The site on this bacterial uracil-DNA glycosylase-like domain-containing protein posed an awkward chemical problem. It consisted largely of loops, with polar groups and charges of both signs scattered among small nonpolar patches, and burying such groups is costly unless they find partners. All structures and binding outcomes here were computed, not measured.

Target sequence: MHCRSFPPIASPGSWVLILGTMPGKVSLREQQYYAHPQNLFWRITAEILGFDATSAYPLRVSSLKDHGVALWDVLQSCTRESSLDADIVAHTIVPNDFGRFFTACPDIRRVCFNGAKAAALYARHVKPFLQDAPTVEYVQLPSTSPANAAIPRADKLRAWSVIKHNA

Starting helical minibinder: QDLEDAEYELQMLLDQFPDGILYYRKIKRRGASPDTLKAILDAIFELRRRIREAKRRVARLRREERRRRRRQ

Co-folded model of the target and the binder:
């Protein structure tokens, strides 16, 4: 199955960018970032930034933008034979054009990866090929998958607090 | 439907495992107590067990889906 990611949620003044790998099957079906009800992305970001996680999707998107938060994924397209990242057909990977993105959003100072896979794909497929590499801090965050018994909730929220100004 | 849910659950567990490992290393470096480190390791071992179970469920459901398609 051929998968295409969404356009970024961003403003020219965005200061932080959050990256996943590629939208999951439910998100692609609903055409919304992090649409699966078990994914905690919206609850975590709402708690940190101070908006209502149960509000309608356009309002949640506006809340991210109002706090200078941009949202995107590392991959533009790929062939994926299931809902699993392991089933991405490696030679079909097309990363998003981050050179153009950083030109459009020149104030980005922090790039945060939602989980280890996004960080690894960016390091492999994007970072070596940026001709005018931005001066940004790269931060890998614990994924927004459901509660992880190995990581206290407070420590996960503390890690994600880097998406807030003066964090 | 069942296969889609099972694949999502497996992917979530696969995302959680490296997060647990990195957290363990972080707090060990910061001098966490042996009891705290053990509790985190136990949680990581439980994640590994759940991954094995989720993989078996996905494999079973994939076989069932292939049989259903061949009956078409």
């Amino acid at each position: 199955m051929h998968c295409r990611s969404f356009p970024p949620i961003a403003s020219p003044g965005s200061w932080v960018l959050i990256l996943g790998t590629m939208p999951g099957k439910v998100s692609l079906r609903e055409q919304q970032y992090y649409a699966h009800p078990q994914n905690l992305f919206w609850r975590i970001t709402a708690e940190i930034l101070g908006f209502d996680a149960t509000s309608a999707y356009p309002l949640r998107v506006s809340s991210l933008k109002d706090h200078g938060v941009a949202l995107w994924d590392v991959l533009q397209s790929c062939t994926r034979e299931s809902s699993l990242d392991a089933d991405i057909v490696a030679h079909t990977i097309v990363p998003n054009d981050f050179g153009r993105f950083f030109t459009a959003c020149p104030d980005i100072r922090r790039v945060c990866f939602n989980g280890a896979k996004a960080a690894a794909l960016y390091a492999r497929h994007v970072k070596p090929f940026l001709q005018d590499a931005p001066t940004v801090e790269y931060v890998q965050l614990p994924s927004t998958s459901p509660a992880n018994a190995a990581i206290p909730r407070a420590d996960k929220l503390r890690a994600w607090s880097v998406i807030k100004h003066n964090a | 439907q069942d296969l889609e849910d099972a694949e999502y659950e497996l992917q979530m567990l696969l995302d959680q495992f490296p997060d647990g490992i990195l957290y363990y290393r972080k707090i060990k470096r910061r001098g966490a107590s042996p009891d705290t480190l053990k509790a985190i390791l136990d949680a990581i071992f439980e994640l590994r067990r759940r991954i094995r179970e989720a993989k078996r469920r996905v494999a079973r459901l994939r076989r069932e889906e292939r049989r259903r398609r061949r009956r078409q």

Each step modified the reference, meaning the best design up to that point. Residues belong to the binder unless marked as the target's.

## Step 1: Glu4 and Gln11

Glu4 to Ala was paired with Gln11 to Leu. Glu4 had formed a salt bridge with target Arg29, and Gln11 had hydrogen-bonded to target Asp85. The variant ranked far lower, with no reliable binding pose. Losing either polar interaction could have been responsible.

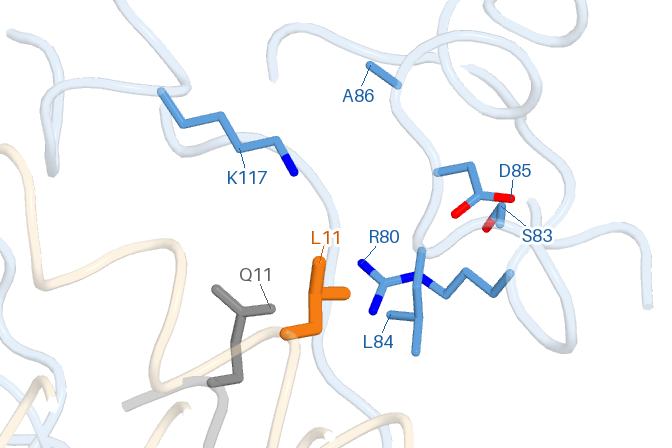
Gln11 to Leu near target Leu84 and Asp85, with the old side chain gray, the new one orange and target residues blue. The close-ups each come from a single predicted structure, whose polar contacts are dashed; the text counts only contacts that most of the models share.

## Step 2: Tyr23 and Ala43

Tyr23 to Ile replaced a ring that lay against target Ile151 and Pro152 and hydrogen-bonded to target Asp155. Ala43 to Met enlarged a residue facing target Ala149 and Ala150. The pair was predicted to be severely damaging. No convincing complex emerged, perhaps because the ring was missed or methionine crowded the loop.

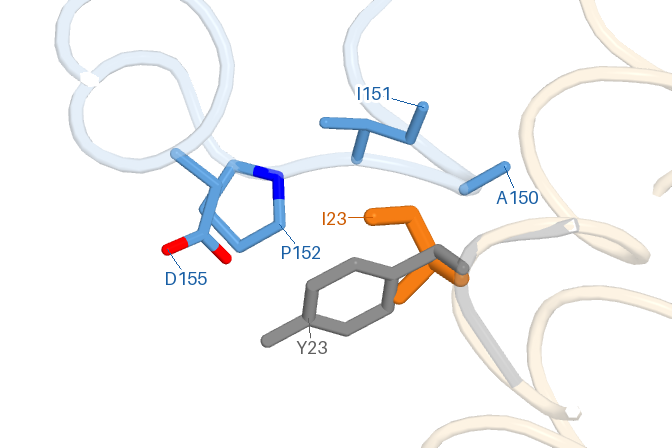
Tyr23 to Ile beside target Ile151, Pro152 and Asp155.

## Step 3: Gln16 and Arg62

Gln16 to Ile came with Arg62 to Met. Gln16 had hydrogen-bonded to the target's Pro146 backbone, while Arg62 paired with target Asp87. Binding was predicted to be weaker. Ile16 kept a main-chain hydrogen bond to target Asn148, but both side-chain interactions disappeared, which probably explained the decline.

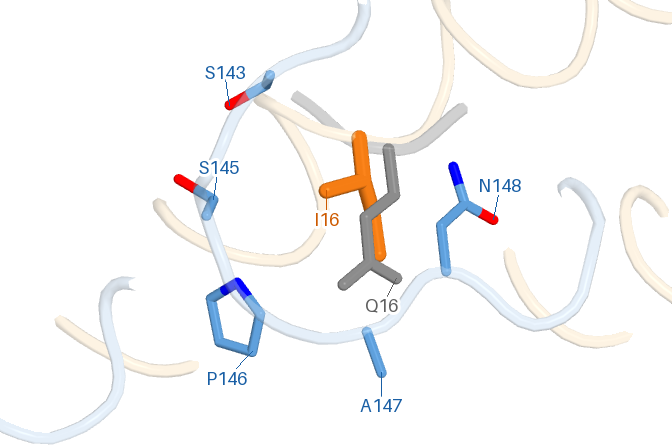
Gln16 to Ile near target Ser145, Pro146 and Asn148.

## Step 4: Glu4, Glu7 and Pro18

This step combined Glu4 to Leu, Glu7 to Arg and Pro18 to Ala. On the target, Glu4 had met Lys25 and Arg29, Glu7 had met Ser83 and Leu84, and Pro18 had touched Ala116. The design came out far behind in the prediction and could not be placed confidently. Removing negative charge near a basic patch was a plausible cause.

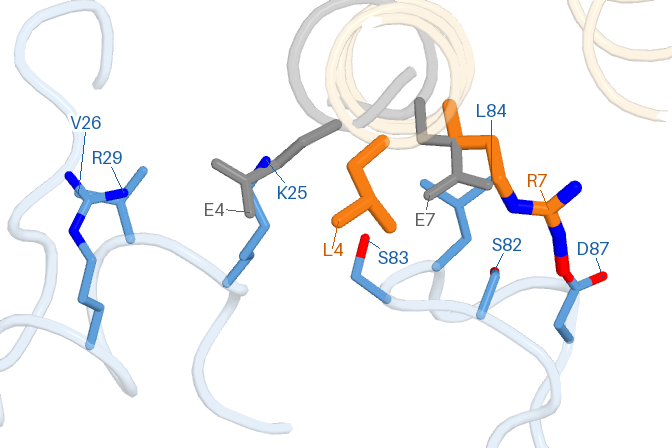
Glu7 to Arg and Glu4 to Leu, with target Lys25, Arg29 and Ser83.

## Step 5: Asp15 and Leu47

Asp15 to Ser removed an acid close to target Asp85, and Leu47 to Asn changed a residue grazing target Asn148. Together they were expected to reduce affinity sharply. The pose was uncertain, and the old contacts offered little explanation, though asparagine may have destabilized the second helix.

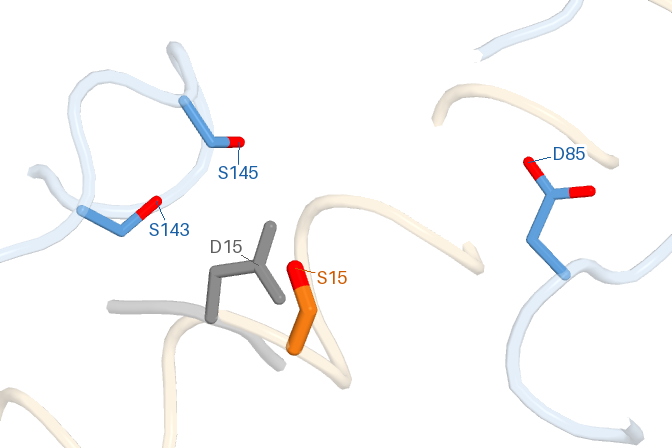
Asp15 to Ser among target Asp85, Ser143 and Ser145.

## Step 6: Leu14 and Asp15

Leu14 to Met altered a residue with no stable target contact, while Asp15 to Asn neutralized the acid near target Asp85. This design was predicted to bind more tightly and became the reference.

Asn15 hydrogen-bonded to target Ser145, and Met14 only brushed target Ala86. Gln16 gained a bond to the target's Ala147 backbone, although Gln11 lost one to the side chain of target Asp85. Trading repulsion for a hydrogen bond probably helped, but neither substitution was tested alone.

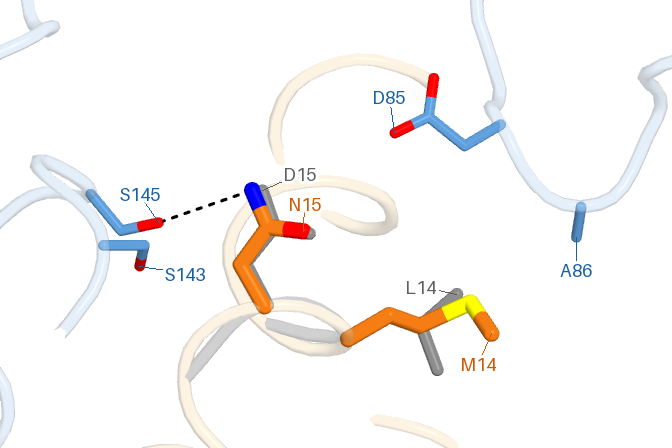
Asp15 to Asn and Leu14 to Met near target Asp85, Ala86 and Ser145.

## Step 7: Ile44 and Leu47

Ile44 to Arg and Leu47 to Phe changed second-helix residues that lightly touched target Ala150 and Asn148, respectively. The variant ranked far lower and lacked a dependable pose. Such marginal contacts did not explain this, although larger side chains might have disturbed the binder's own packing.

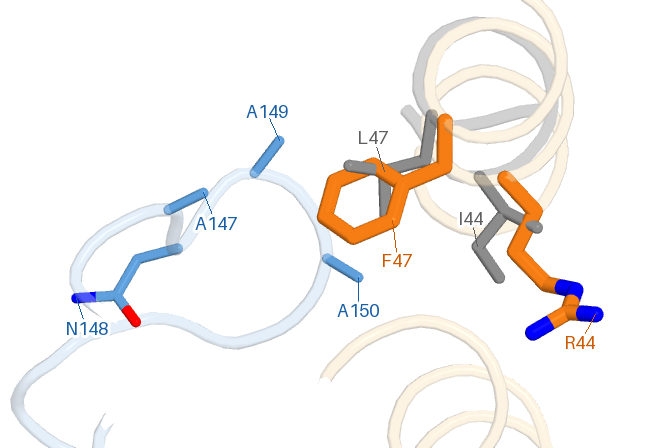
Leu47 to Phe and Ile44 to Arg beside target Asn148 and Ala150.

## Step 8: Gln11 and Gly20

Gln11 to Tyr was combined with Gly20 to Gln. Gln11 had bonded to the target's Asp85 backbone, and Gly20 had skimmed target Asn148, Ala150 and Ile151. Predicted binding was much weaker, with no trustworthy pose. Either position may have lacked room for the added bulk.

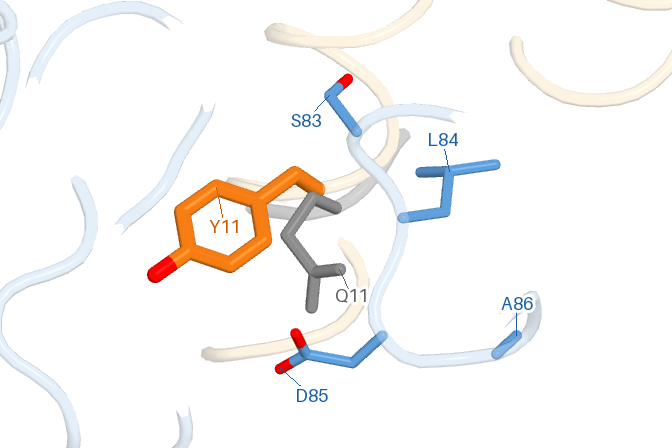
Gln11 to Tyr, overlaid on the earlier pose, near target Leu84 and Asp85.

## Step 9: Met12 and Gln16

Met12 to Lys and Gln16 to Met both faced one target loop, where Met12 had rested on Ser145 and Pro146, and Gln16 had bonded to the Pro146 and Ala147 backbone. The combination was predicted to be highly damaging. Its pose was unresolved, possibly because methionine could not replace those bonds or lysine's charge went unpartnered.

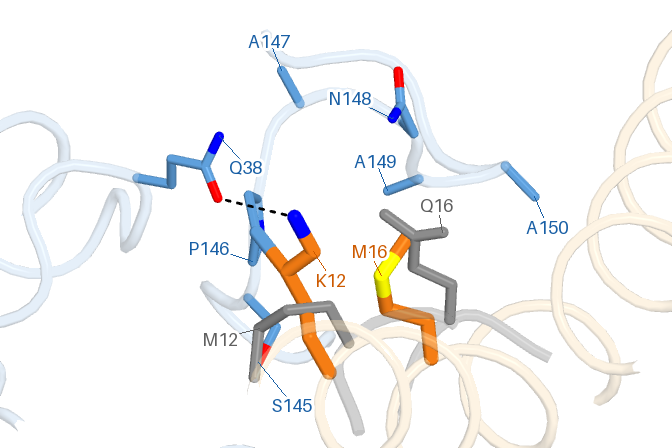
Gln16 to Met and Met12 to Lys along target Ser145 through Ala150.

## Step 10: Glu7, Met12 and Arg62

The substitutions were Glu7 to Leu, Met12 to Glu and Arg62 to His. On the target, Glu7 had bonded to Ser83, Met12 had covered Ser145 and Pro146, and Arg62 had engaged Ser82 and Asp87. The design ranked lower. Glu12 gained a hydrogen bond to target Ser145, but Leu7 offered only packing and His62 made no lasting contact. The polar losses probably outweighed the gain.

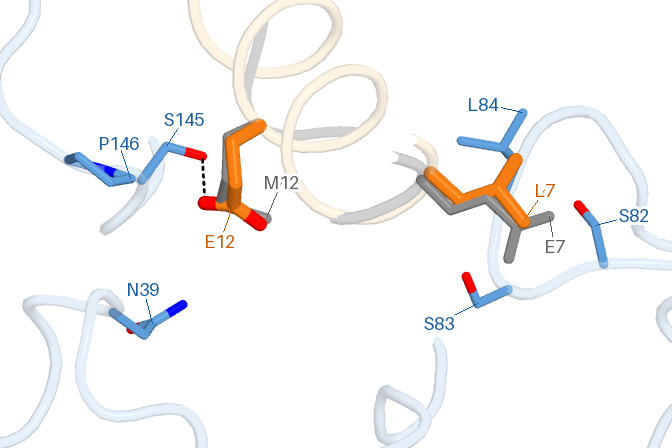
Glu7 to Leu and Met12 to Glu, with target Ser83, Leu84 and Ser145.

## Step 11: Met12, Gln16 and Lys26

Met12 to Thr and Gln16 to Asn shortened two side chains contacting the target loop around Pro146. Lys26 to Gln changed a residue without a steady target partner. The trio was predicted to be advantageous and became the reference.

Thr12 retained the packing, Asn16 kept the hydrogen bonds to the loop, and Gln26 remained unengaged. Tyr8 now reached target Pro146, while Gln11 lost contact with target Leu84. Shorter side chains may have let the helix settle closer to the loop, though the credit could not be divided.

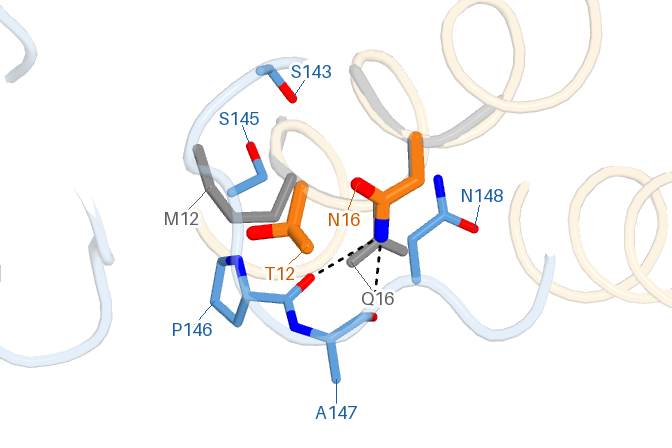
Gln16 to Asn and Met12 to Thr against target Ser145 through Asn148.

## Step 12: Glu7 and Asp19

Glu7 to Thr accompanied Asp19 to Asn. Glu7 had hydrogen-bonded to target Ser83, and Asp19 to both the backbone and side chain of target Ser143. The variant fell far behind in the prediction, without a credible pose. Threonine may have lacked reach, or asparagine may have been a poorer acceptor than the carboxylate.

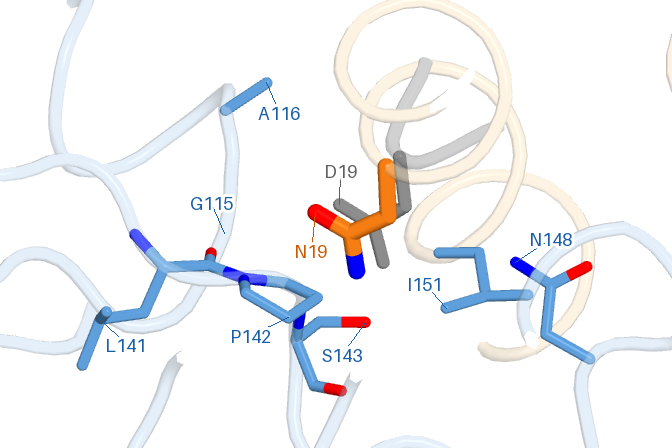
Asp19 to Asn, overlaid on the earlier pose, near target Pro142 and Ser143.

## Step 13: Pro18, Leu22 and Glu53

Pro18 to Ala, Leu22 to His and Glu53 to Val came next. Pro18 had touched target Ala116, Leu22 had lain against target Gln140, and Glu53 had no consistent contact. The set was predicted to be tolerated, ranking about level, and was not carried forward. His22 preserved its contact while Ala18's became marginal, suggesting some latitude at these positions.

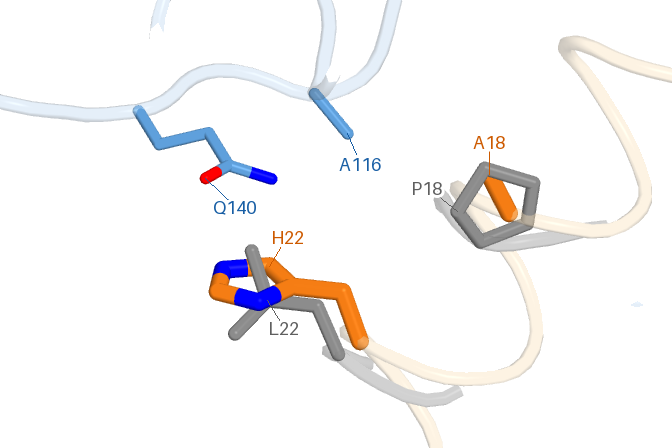
Leu22 to His and Pro18 to Ala, with target Gln140 and Ala116.

## Step 14: Glu4 and Thr12

Glu4 to Tyr replaced the salt-bridge partner of target Lys25 and Arg29, and Thr12 to Gln lengthened the residue on target Ser145 and Pro146. The pair was expected to reduce affinity greatly. No reliable complex was modelled, plausibly because tyrosine could not supply the complementary charge.

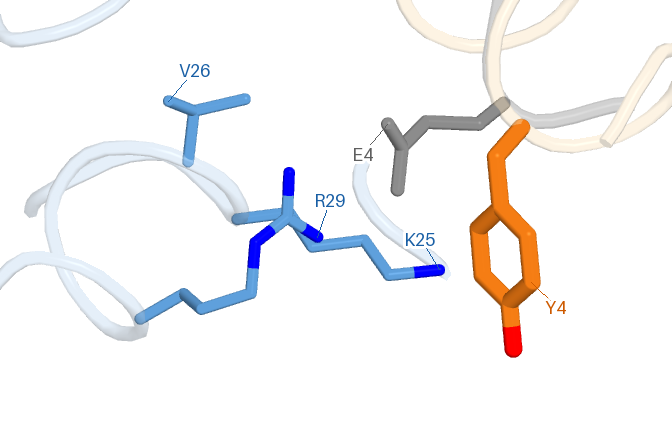
Glu4 to Tyr, overlaid on the earlier pose, beside target Lys25 and Arg29.

## Step 15: Glu4, Tyr23 and Ala43

Glu4 to Trp, Tyr23 to Lys and Ala43 to Leu changed residues contacting, respectively, the target's basic patch, its surface around Ile151, and its Ala149 and Ala150. The design ranked far lower, with an uncertain pose. Lost charge pairing, lost aromatic packing and crowding were all possible causes.

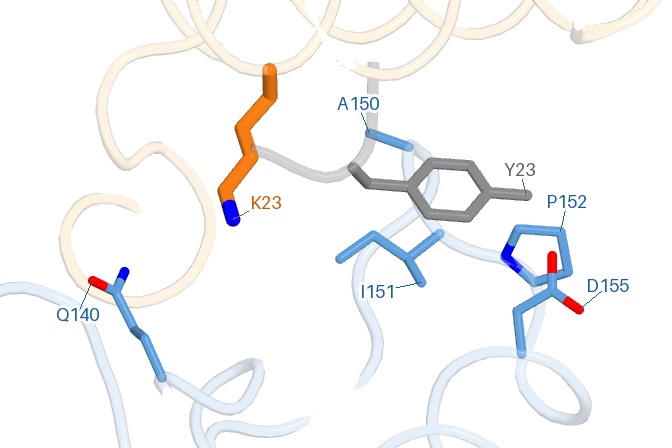
Tyr23 to Lys, overlaid on the earlier pose, near target Ile151, Pro152 and Asp155.

## Step 16: Glu4 and Tyr8

Glu4 to Asp shortened the acid bridging target Lys25 and Arg29. Tyr8 to Leu removed a ring that touched target His36, Gln38 and Pro146 and bonded to the target's Asn39 backbone. The variant was predicted to bind much more weakly. Asp4 held no stable contact, and Leu8 retained only target His36, suggesting that reach mattered as well as charge or hydrophobicity.

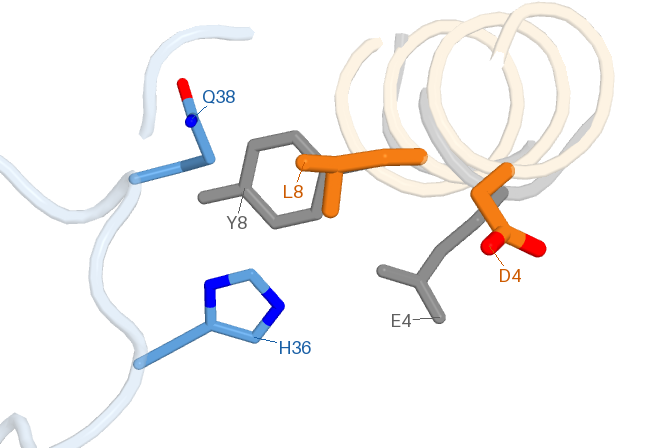
Tyr8 to Leu and Glu4 to Asp, with target His36 and Gln38 and the old binder overlaid on the new pose.

## Step 17: Glu7, Asn15 and Asn16

Glu7 to His, Asn15 to Tyr and Asn16 to Ser replaced hydrogen-bond partners of the target's Ser83, Ser145, and Pro146 and Ala147 backbone, respectively. The result came out far behind in the prediction. His7 kept its bond and Tyr15 found target Asp85, but Ser16 scarcely reached the target. Losing the bonds along the target's Ser145 loop was the likeliest cause.

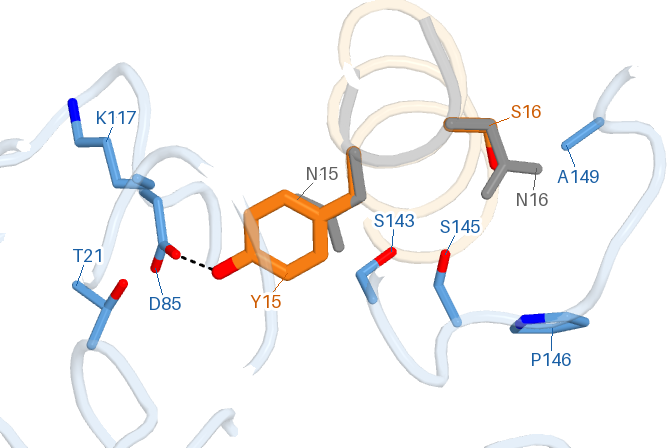
Asn16 to Ser and Asn15 to Tyr among target Asp85, Ser143, Ser145 and Pro146.

## Step 18: Glu7 and Gln11

Glu7 to Gln neutralized the partner of target Ser83, and Gln11 to Asn shortened the amide bonded to the target's Asp85 backbone. The pair was predicted to be severely damaging. No pose could be trusted, so the loss of charge or of reach remained only a possible explanation.

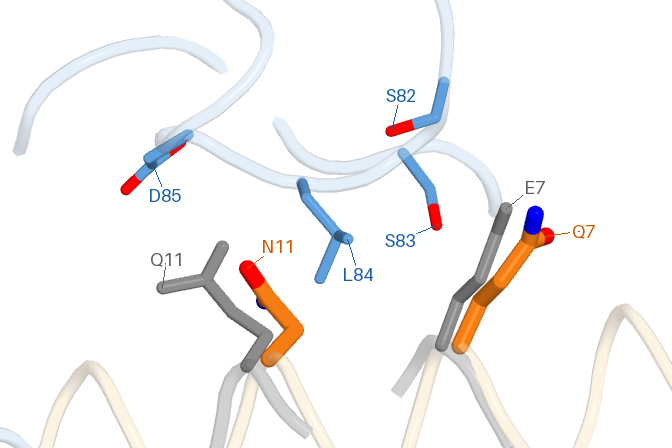
Glu7 to Gln and Gln11 to Asn, overlaid on the earlier pose, near target Ser83 and Asp85.

## What the predictions favored

The best design came from step 11 and ranked far higher than the start. It carried Leu14 to Met, Asp15 to Asn, Met12 to Thr, Gln16 to Asn and Lys26 to Gln.

Final sequence: QDLEDAEYELQTLMNNFPDGILYYRQIKRRGASPDTLKAILDAIFELRRRIREAKRRVARLRREERRRRRRQ

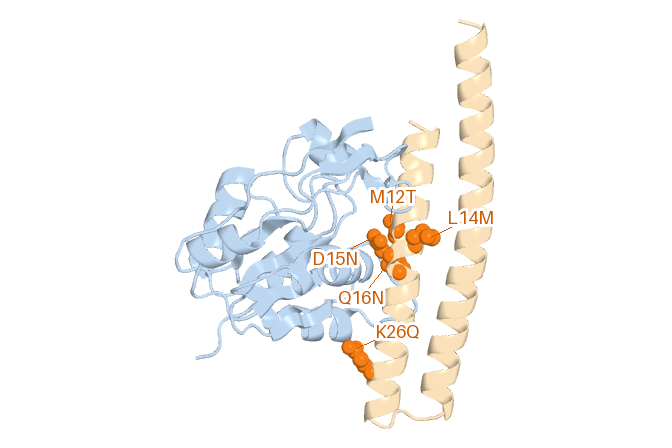
The final complex, with the target pale blue, the binder pale orange and changed side chains as orange spheres.

The first helix carried most of this confidently modelled interface. Against the target loop from Ser143 to Asn148, the predictions favored compact polar residues: Thr12 for packing, neutral amides at Asn15 and Asn16 for hydrogen bonds, and the Asp19 carboxylate. Elsewhere they favored longer polar side chains, with Glu4 reaching target Lys25 and Arg29, Glu7 and Gln11 reaching target Ser83 and Asp85, and Arg62 reaching target Asp87. Tyr8 and Tyr23 each combined aromatic packing with a hydrogen bond.

The predictions disfavored designs that swapped those polar partners for nonpolar ones, shortened Glu4 or Gln11, removed either tyrosine, or added bulk at Gly20 or Ala43. An acid facing target Asp85 also appeared worth avoiding. Because substitutions always came in groups, each single-position preference remained an inference.